# Minibinder mutations against a phage gp6-like head-tail connector protein

The target is a phage gp6-like head-tail connector protein from Bacillota.

Target sequence: MIVSLAEAKEWLTVDYDDKDNDIQLLCDSAEAYLFNATGITFDNTNPLAKLYCRVLITDWFDNNGLMTDKVSEKARFSLQSIMLQLQYSYTVDTTTTTGV

Starting binder sequence: SPKFDFPRVRESLDRLAEKIDARPPEEPVALDDPEIEPHAGQLRRLVAEAPDPGLSALLDQVADNPESLTLKDLRAILRRAREVVAAKQ

A model of the two together, with the target as the first chain:
Amino acid sequence: MIVSLAEAKEWLTVDYDDKDNDIQLLCDSAEAYLFNATGITFDNTNPLAKLYCRVLITDWFDNNGLMTDKVSEKARFSLQSIMLQLQYSYTVDTTTTTGV
Amino acid sequence: SPKFDFPRVRESLDRLAEKIDARPPEEPVALDDPEIEPHAGQLRRLVAEAPDPGLSALLDQVADNPESLTLKDLRAILRRAREVVAAKQ
Repeated sequence: MIVSLAEAKEWLTVDYDDKDNDIQLLCDSAEAYLFNATGITFDNTNPLAKLYCRVLITDWFDNNGLMTDKVSEKARFSLQSIMLQLQYSYTVDTTTTTGV
Repeated sequence: SPKFDFPRVRESLDRLAEKIDARPPEEPVALDDPEIEPHAGQLRRLVAEAPDPGLSALLDQVADNPESLTLKDLRAILRRAREVVAAKQ
């Protein structure tokens, strides 16, 4: 699990419970999307993975009626930038230590 | 540090293959479909984790002209990728 329901509600500034099931689905969908993009199962200790999921969850909540069937162009730009940082970070971690 | 998740990648590739199995092979791949588009990254990492010349060649052909990709091409890629993953698990 990368994003808890409580974290997502804080990011979305939701202080009511009516959409808990919908928001949980967005969390699960964001984690699935990130997995599909990387082949990696991240957890809650990776701040870039959390940021990636935050961009998706916020976009779906604010701009797509809680549906996960598309990603806005602006969100896609942010996701591409975060993905480059994640891929660089992963590549450094999985290759040999180079004296640093 | 997170690692490439071969068992979960196998399940992911199986689900994608099932989704396209009944559709016409000449149908274009929707490049912006959130269930398809991110798999480009997954497949590139698979080749890095488990090198396979056949899969690499298929992915390179697609990279030259991704907008002409059809479901036939995607099926060939997925079949080879699933074989690569199976050999690791």

All structures and binding outcomes here are computational predictions, and none has been measured.

## Lys3Ala/Phe4Tyr

Lys3Ala/Phe4Tyr ranks higher than the starting binder and becomes the working design. In the binder's N-terminal loop, Ala3 still grazes target Gly39 and Ile40 but sheds lysine's marginal contacts with Thr41 and Tyr90. Tyr4 rests against target Gly39, as phenylalanine did. Several contacts elsewhere disappear, so the gain has no clear structural explanation, and neither mutation can be credited alone.

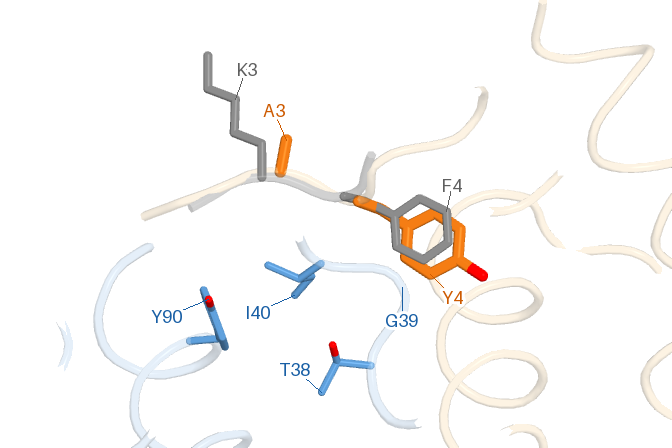
Lys3Ala/Phe4Tyr near target Gly39 and Ile40, with old side chains gray, new ones orange and target residues blue. Here and below, any dashes link polar atoms that lie close in one sampled model; the description keeps to bonds found in a majority of the models.

## Pro34Ile

Pro34Ile comes out ahead in the prediction and is carried forward into the working design. This binder loop position keeps its packing against target Tyr33 and Asp69 and gives up Lys70, while binder Glu37 gains a hydrogen bond and packing with Tyr33. Replacing the rigid proline may let the neighboring helix settle better against that aromatic ring.

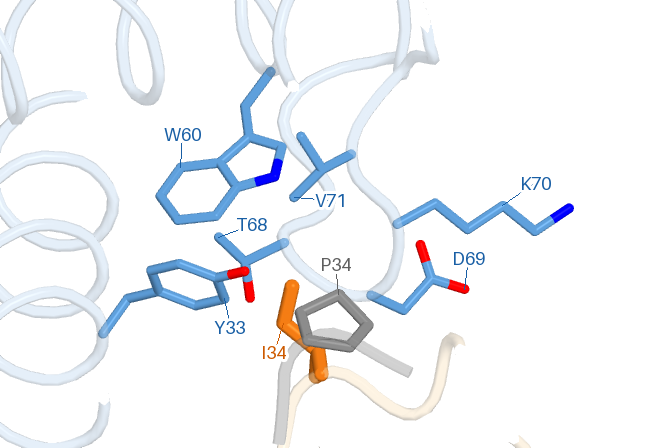
Pro34Ile beside target Tyr33, Asp69 and Lys70.

## Arg8Val

Arg8Val is predicted to destabilize the complex severely. From the binder's first helix, Arg8 lies against target Phe35 and hydrogen-bonds to Thr41. The candidate cannot be placed reliably on the target, but a short, nonpolar valine is unlikely to fill both roles.

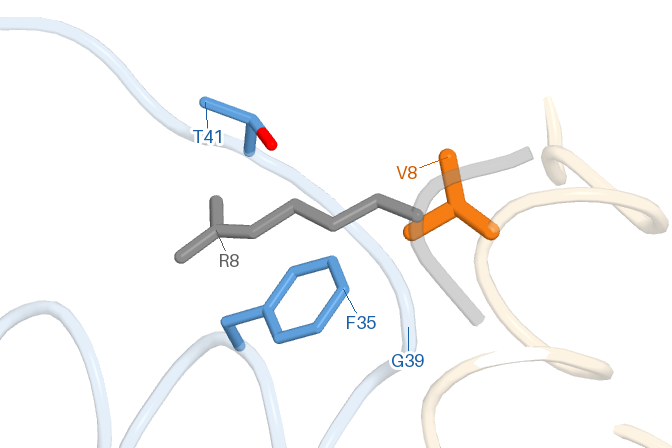
Arg8Val with target Phe35, Gly39 and Thr41.

## Ser12Tyr/Arg45His

Ser12Tyr/Arg45His ranks far lower than the working design. Binder position 12 trades a hydrogen bond to target Asn36 for packing against Phe35 and Asn36. In the second helix, His45 retains target Tyr90 and reaches Ile40 and the Thr38 backbone, but lacks arginine's hydrogen bonds to Thr91 and Thr94. Either polar loss could matter, as could the separation of binder Glu37 from target Tyr33.

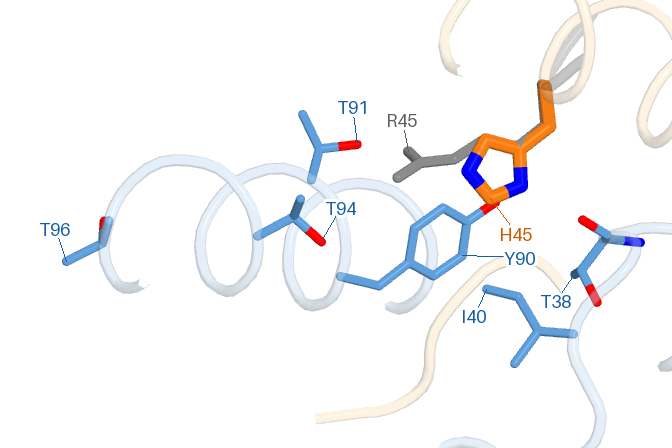
Arg45His among target Thr38, Tyr90, Thr91 and Thr94.

## Glu37Asp/Ala48Pro

The predicted effect of Glu37Asp/Ala48Pro is strongly negative. Binder Glu37 engages target Tyr33 and forms a salt bridge with Arg76, whereas the shorter Asp37 only brushes Tyr33. Binder position 48 has no consistent target contact before or after, but proline there may disrupt the second helix.

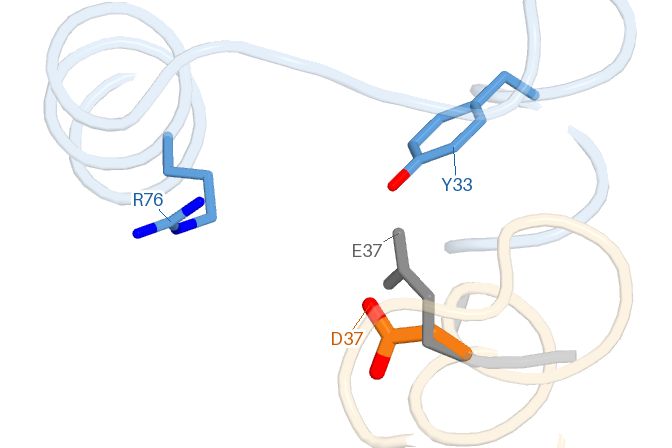
Glu37Asp facing target Tyr33 and Arg76.

## Gln42His

Gln42His is expected to make a much weaker binder. In the second helix, Gln42 shares a main-chain hydrogen bond with target Ala37. Histidine instead bonds to the target's Asn36 backbone and presses against Ala37, Thr38 and Gly39. Accommodating the ring may shift the helix, since binder Glu37 loses target Tyr33 and binder Arg45 loses target Thr91.

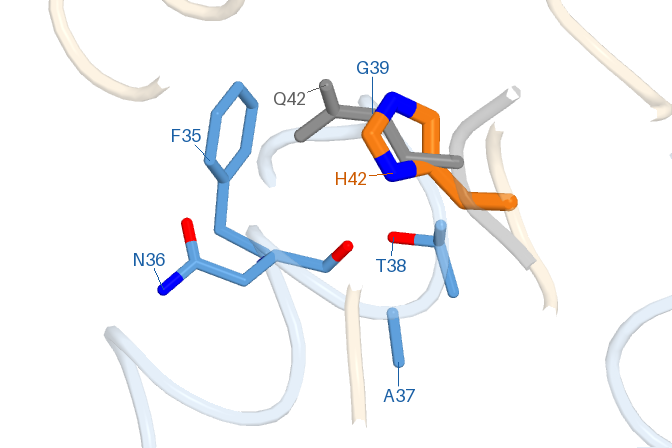
Gln42His along target Asn36, Ala37, Thr38 and Gly39.

## Asp32Phe/Glu49Arg

Asp32Phe/Glu49Arg comes out far behind in the prediction. Phe32, in a binder loop, packs against target Arg76, which aspartate only skimmed, while binder position 49 makes no lasting contact in either form. Binder Glu37 loses its salt bridge to Arg76, perhaps through interference from phenylalanine, although the mutations' effects cannot be separated.

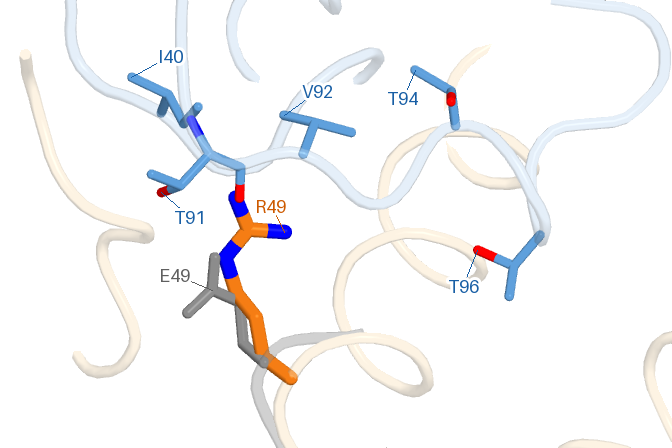
Glu49Arg with target Thr91, Val92 and Thr94.

## Tyr4Phe/Pro38Ile

With Tyr4Phe/Pro38Ile, the candidate ranks much lower. The first mutation restores the binder's original ring beside target Gly39. The second removes a proline, early in the second helix, that nestles against target Tyr33, Asn36 and Ala37. No dependable binding arrangement emerges, so poor fit of the bulkier isoleucine is only a possible cause.

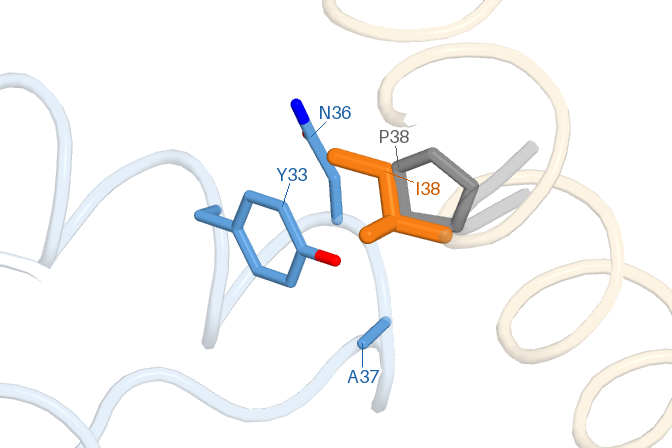
Pro38Ile beside target Tyr33, Asn36 and Ala37.

## Asp32Glu/Arg45Pro

Asp32Glu/Arg45Pro is predicted to destabilize the complex greatly. Binder position 32, previously at the fringe of target Arg76, keeps its charge. Pro45, however, cannot reproduce arginine's hydrogen bonds to target Thr91 and Thr94, and may kink the binder's helix. The modelled placement is too uncertain to reveal new contacts.

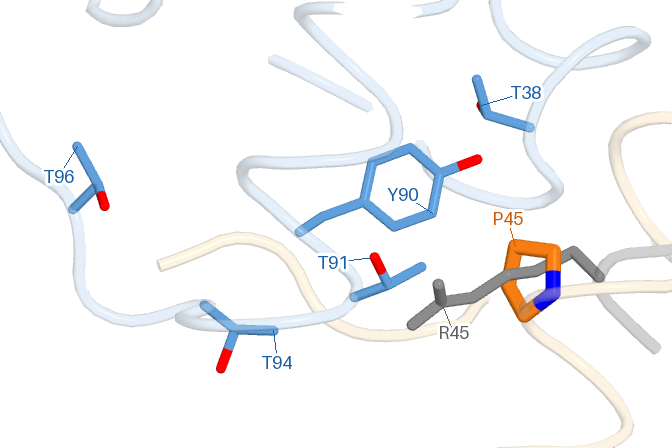
Arg45Pro with target Tyr90, Thr91 and Thr94.

## Pro38Val/Gln42Leu

For Pro38Val/Gln42Leu, the predicted effect is large and negative. Binder Val38 keeps target Asn36 and Ala37 but misses Tyr33. Binder Leu42 leans on target Asn36, and the main-chain bond to Ala37 is gone. Binder Glu37 also leaves Tyr33, suggesting that the second helix sits less well.

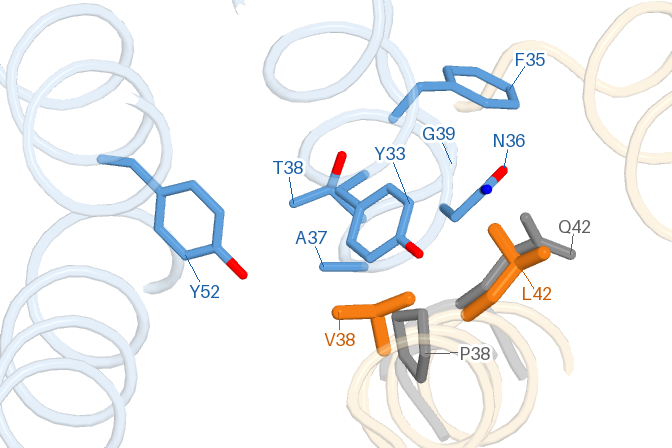
Pro38Val/Gln42Leu near target Tyr33, Asn36 and Ala37.

## Arg45Ile

Arg45Ile falls far behind the working design in the prediction. Isoleucine touches target Thr38 in place of arginine's contacts with Tyr90, Thr91 and Thr94. New hydrogen bonds elsewhere, including binder Glu49 to target Tyr90, do not compensate. This threonine-rich patch appears to suit a long hydrogen-bond donor.

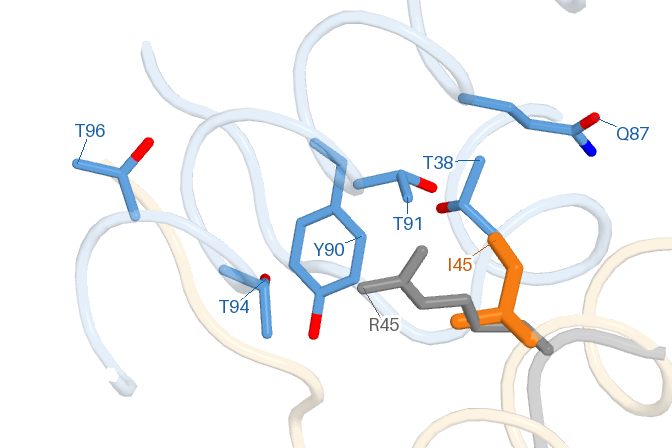
Arg45Ile among target Thr38, Tyr90, Thr91 and Thr94.

## Glu37Asp

Glu37Asp on its own ranks lower. Aspartate preserves the hydrogen bond to target Tyr33 and the salt bridge to Arg76, but no longer packs against the tyrosine, so glutamate's extra methylene probably helps. Binder Arg45 also loses its bond to target Thr91. The larger drop with Glu37Asp/Ala48Pro suggests that the proline adds its own cost.

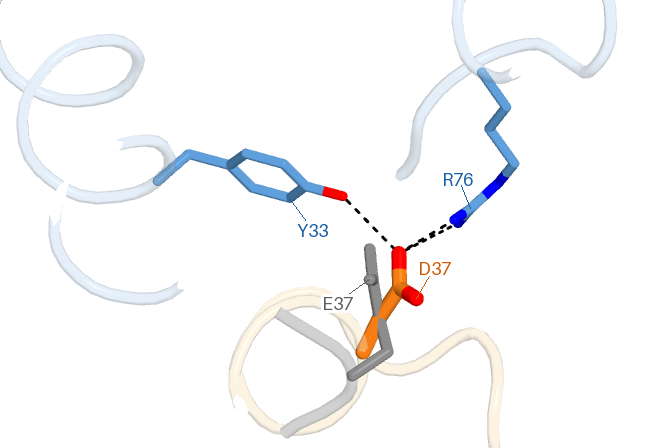
Glu37Asp with target Tyr33 and Arg76.

## Arg8Asn

The Arg8Asn candidate is expected to be a far weaker binder. Asparagine still meets target Phe35 but makes no hydrogen bond to Thr41. Polarity alone seems insufficient without arginine's reach.

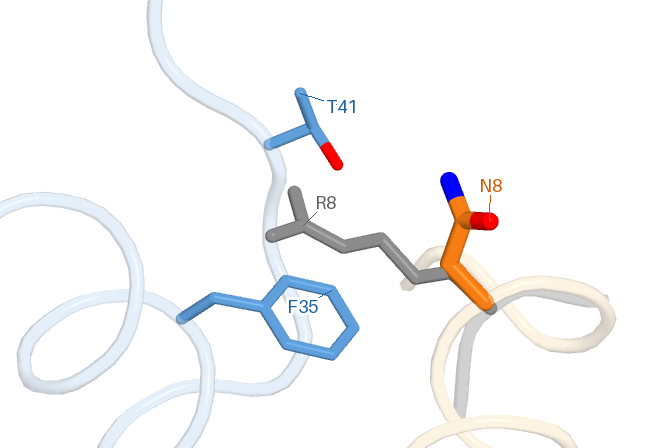
Arg8Asn beside target Phe35 and Thr41.

## Arg8Tyr/Glu49Asp

Arg8Tyr/Glu49Asp has a sharply negative predicted effect, and its modelled complex is unreliable. Binder Glu49 has no persistent target contact to lose, making replacement of Arg8, with its hold on target Phe35 and Thr41, the likelier cause. This candidate does not isolate that effect.

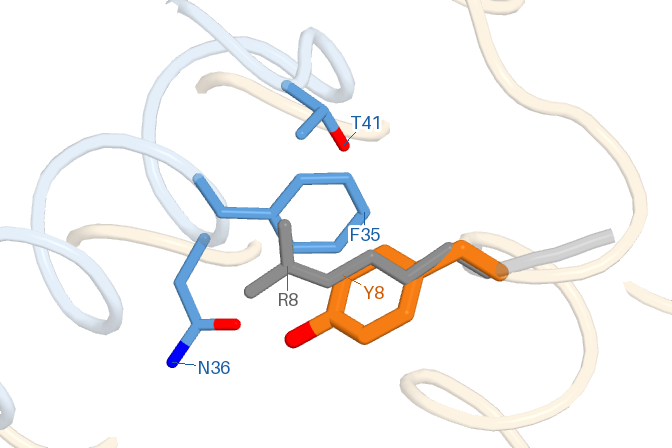
Arg8Tyr, overlaid on the working design's pose, near target Phe35, Asn36 and Thr41.

## Pro38Ala

Pro38Ala ranks far lower. Alanine touches target Tyr33, Asn36 and Ala37 just as proline does, so its own contacts do not explain the result. Binder Glu37 loses target Tyr33, however, and binder Arg45 loses target Thr91. Proline's rigidity may help position the start of the second helix.

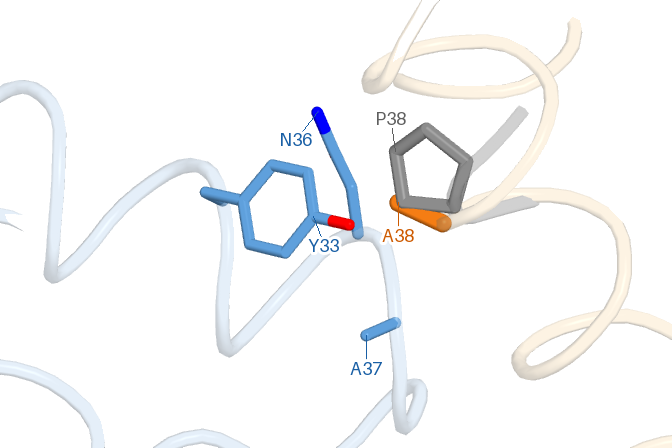
Pro38Ala against target Tyr33, Asn36 and Ala37.

## Pro2Tyr/Pro38Gln

Pro2Tyr/Pro38Gln comes out a long way behind in the prediction. Binder Tyr2 retains target Ile40 and Phe42, adds packing with Asn46, and hydrogen-bonds to Asp43 and Thr45. Meanwhile, binder Gln38, Glu37 and His39 lose target Ala37, Tyr33 and Asn36, respectively. Disturbance around position 38 plausibly outweighs any benefit from tyrosine.

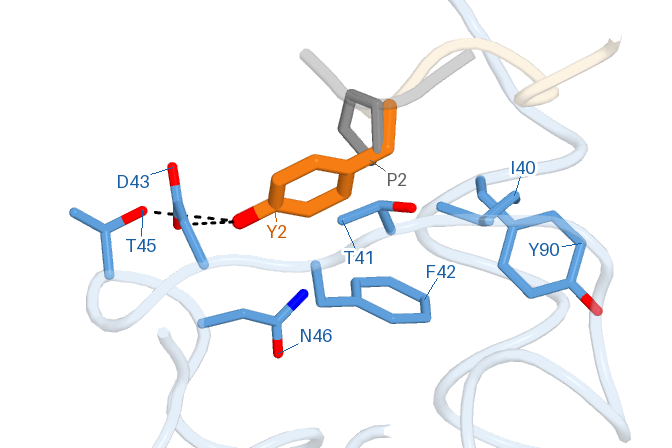
Pro2Tyr among target Ile40, Phe42, Asp43, Thr45 and Asn46.

## Ala3Leu/Arg8Ala

Ala3Leu/Arg8Ala is predicted to destabilize the complex substantially. Binder Leu3, like alanine, only skims target Gly39 and Ile40. Binder Ala8 retains target Phe35 but cannot bond to Thr41, echoing Arg8Asn and pointing to the missing arginine as the probable cause.

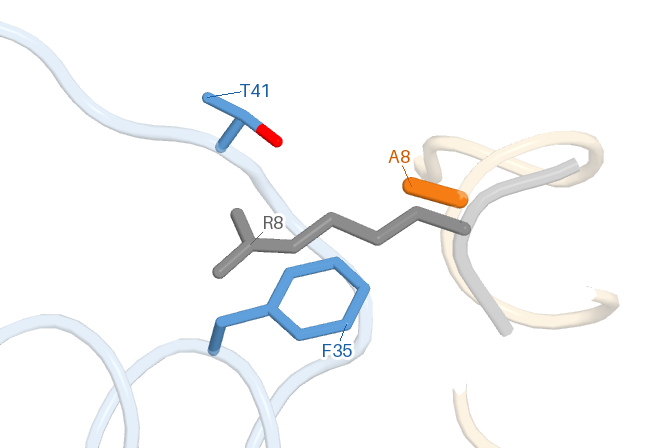
Arg8Ala near target Phe35 and Thr41.

## Ala3Thr

Ala3Thr ranks about level with the working design, which keeps alanine. Threonine remains at the edge of target Gly39 and Ile40 and also grazes Tyr90. Binder Glu49 gains a hydrogen bond to target Tyr90, while binder Arg45 loses its bond to target Thr91. This peripheral position seems to accept either small residue.

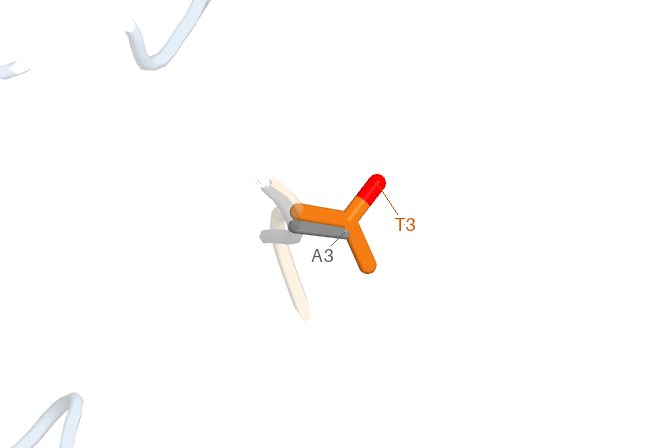
Ala3Thr, with no target residue close enough to be drawn.

## Lys3Ala/Phe4Tyr/Pro34Ile

The best design overall carries Lys3Ala/Phe4Tyr/Pro34Ile. It ranks far higher than the starting binder, and its interface is predicted with confidence.

Final binder sequence: SPAYDFPRVRESLDRLAEKIDARPPEEPVALDDIEIEPHAGQLRRLVAEAPDPGLSALLDQVADNPESLTLKDLRAILRRAREVVAAKQ

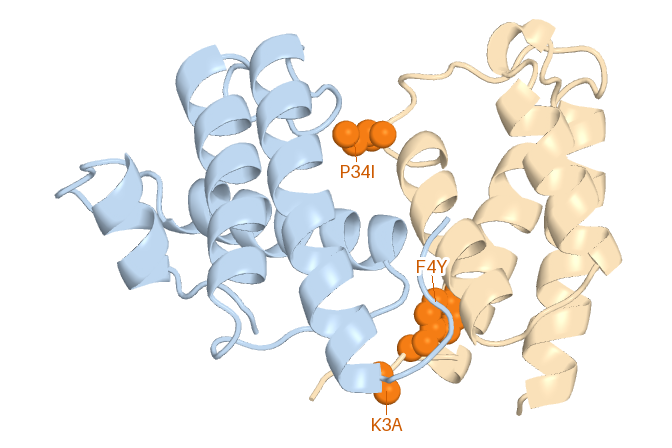
The final complex, with the target pale blue, the binder pale orange and the side chains changed by Lys3Ala/Phe4Tyr/Pro34Ile as orange spheres.

## What the predictions favor

The predictions favor a binder that fits closely along the target from Tyr33 to Phe42 and also reaches Arg76 and the Tyr90 region. Long side chains that combine packing with polar bonds appear to carry the interface: binder Arg8 at target Phe35 and Thr41, binder Glu37 at target Tyr33 and Arg76, and binder Arg45 at target Tyr90, Thr91 and Thr94. In the binder's second helix, compact Pro38 and flexible Gln42 are preferred beside target Ala37.

The gains come from the binder's loops, where the predictions favor hydrophobic isoleucine at 34 and a small residue at 3 together with tyrosine at 4. Binder Pro2, Asp5, Val9, Ser12 and His39 supply further contacts, though none is tested alone.

The predictions argue against shortening Arg8, Glu37 or Arg45, replacing Pro38, putting histidine at 42 and, less directly, introducing proline farther along the second helix. Extra contacts elsewhere rescue none of the candidates that make these changes.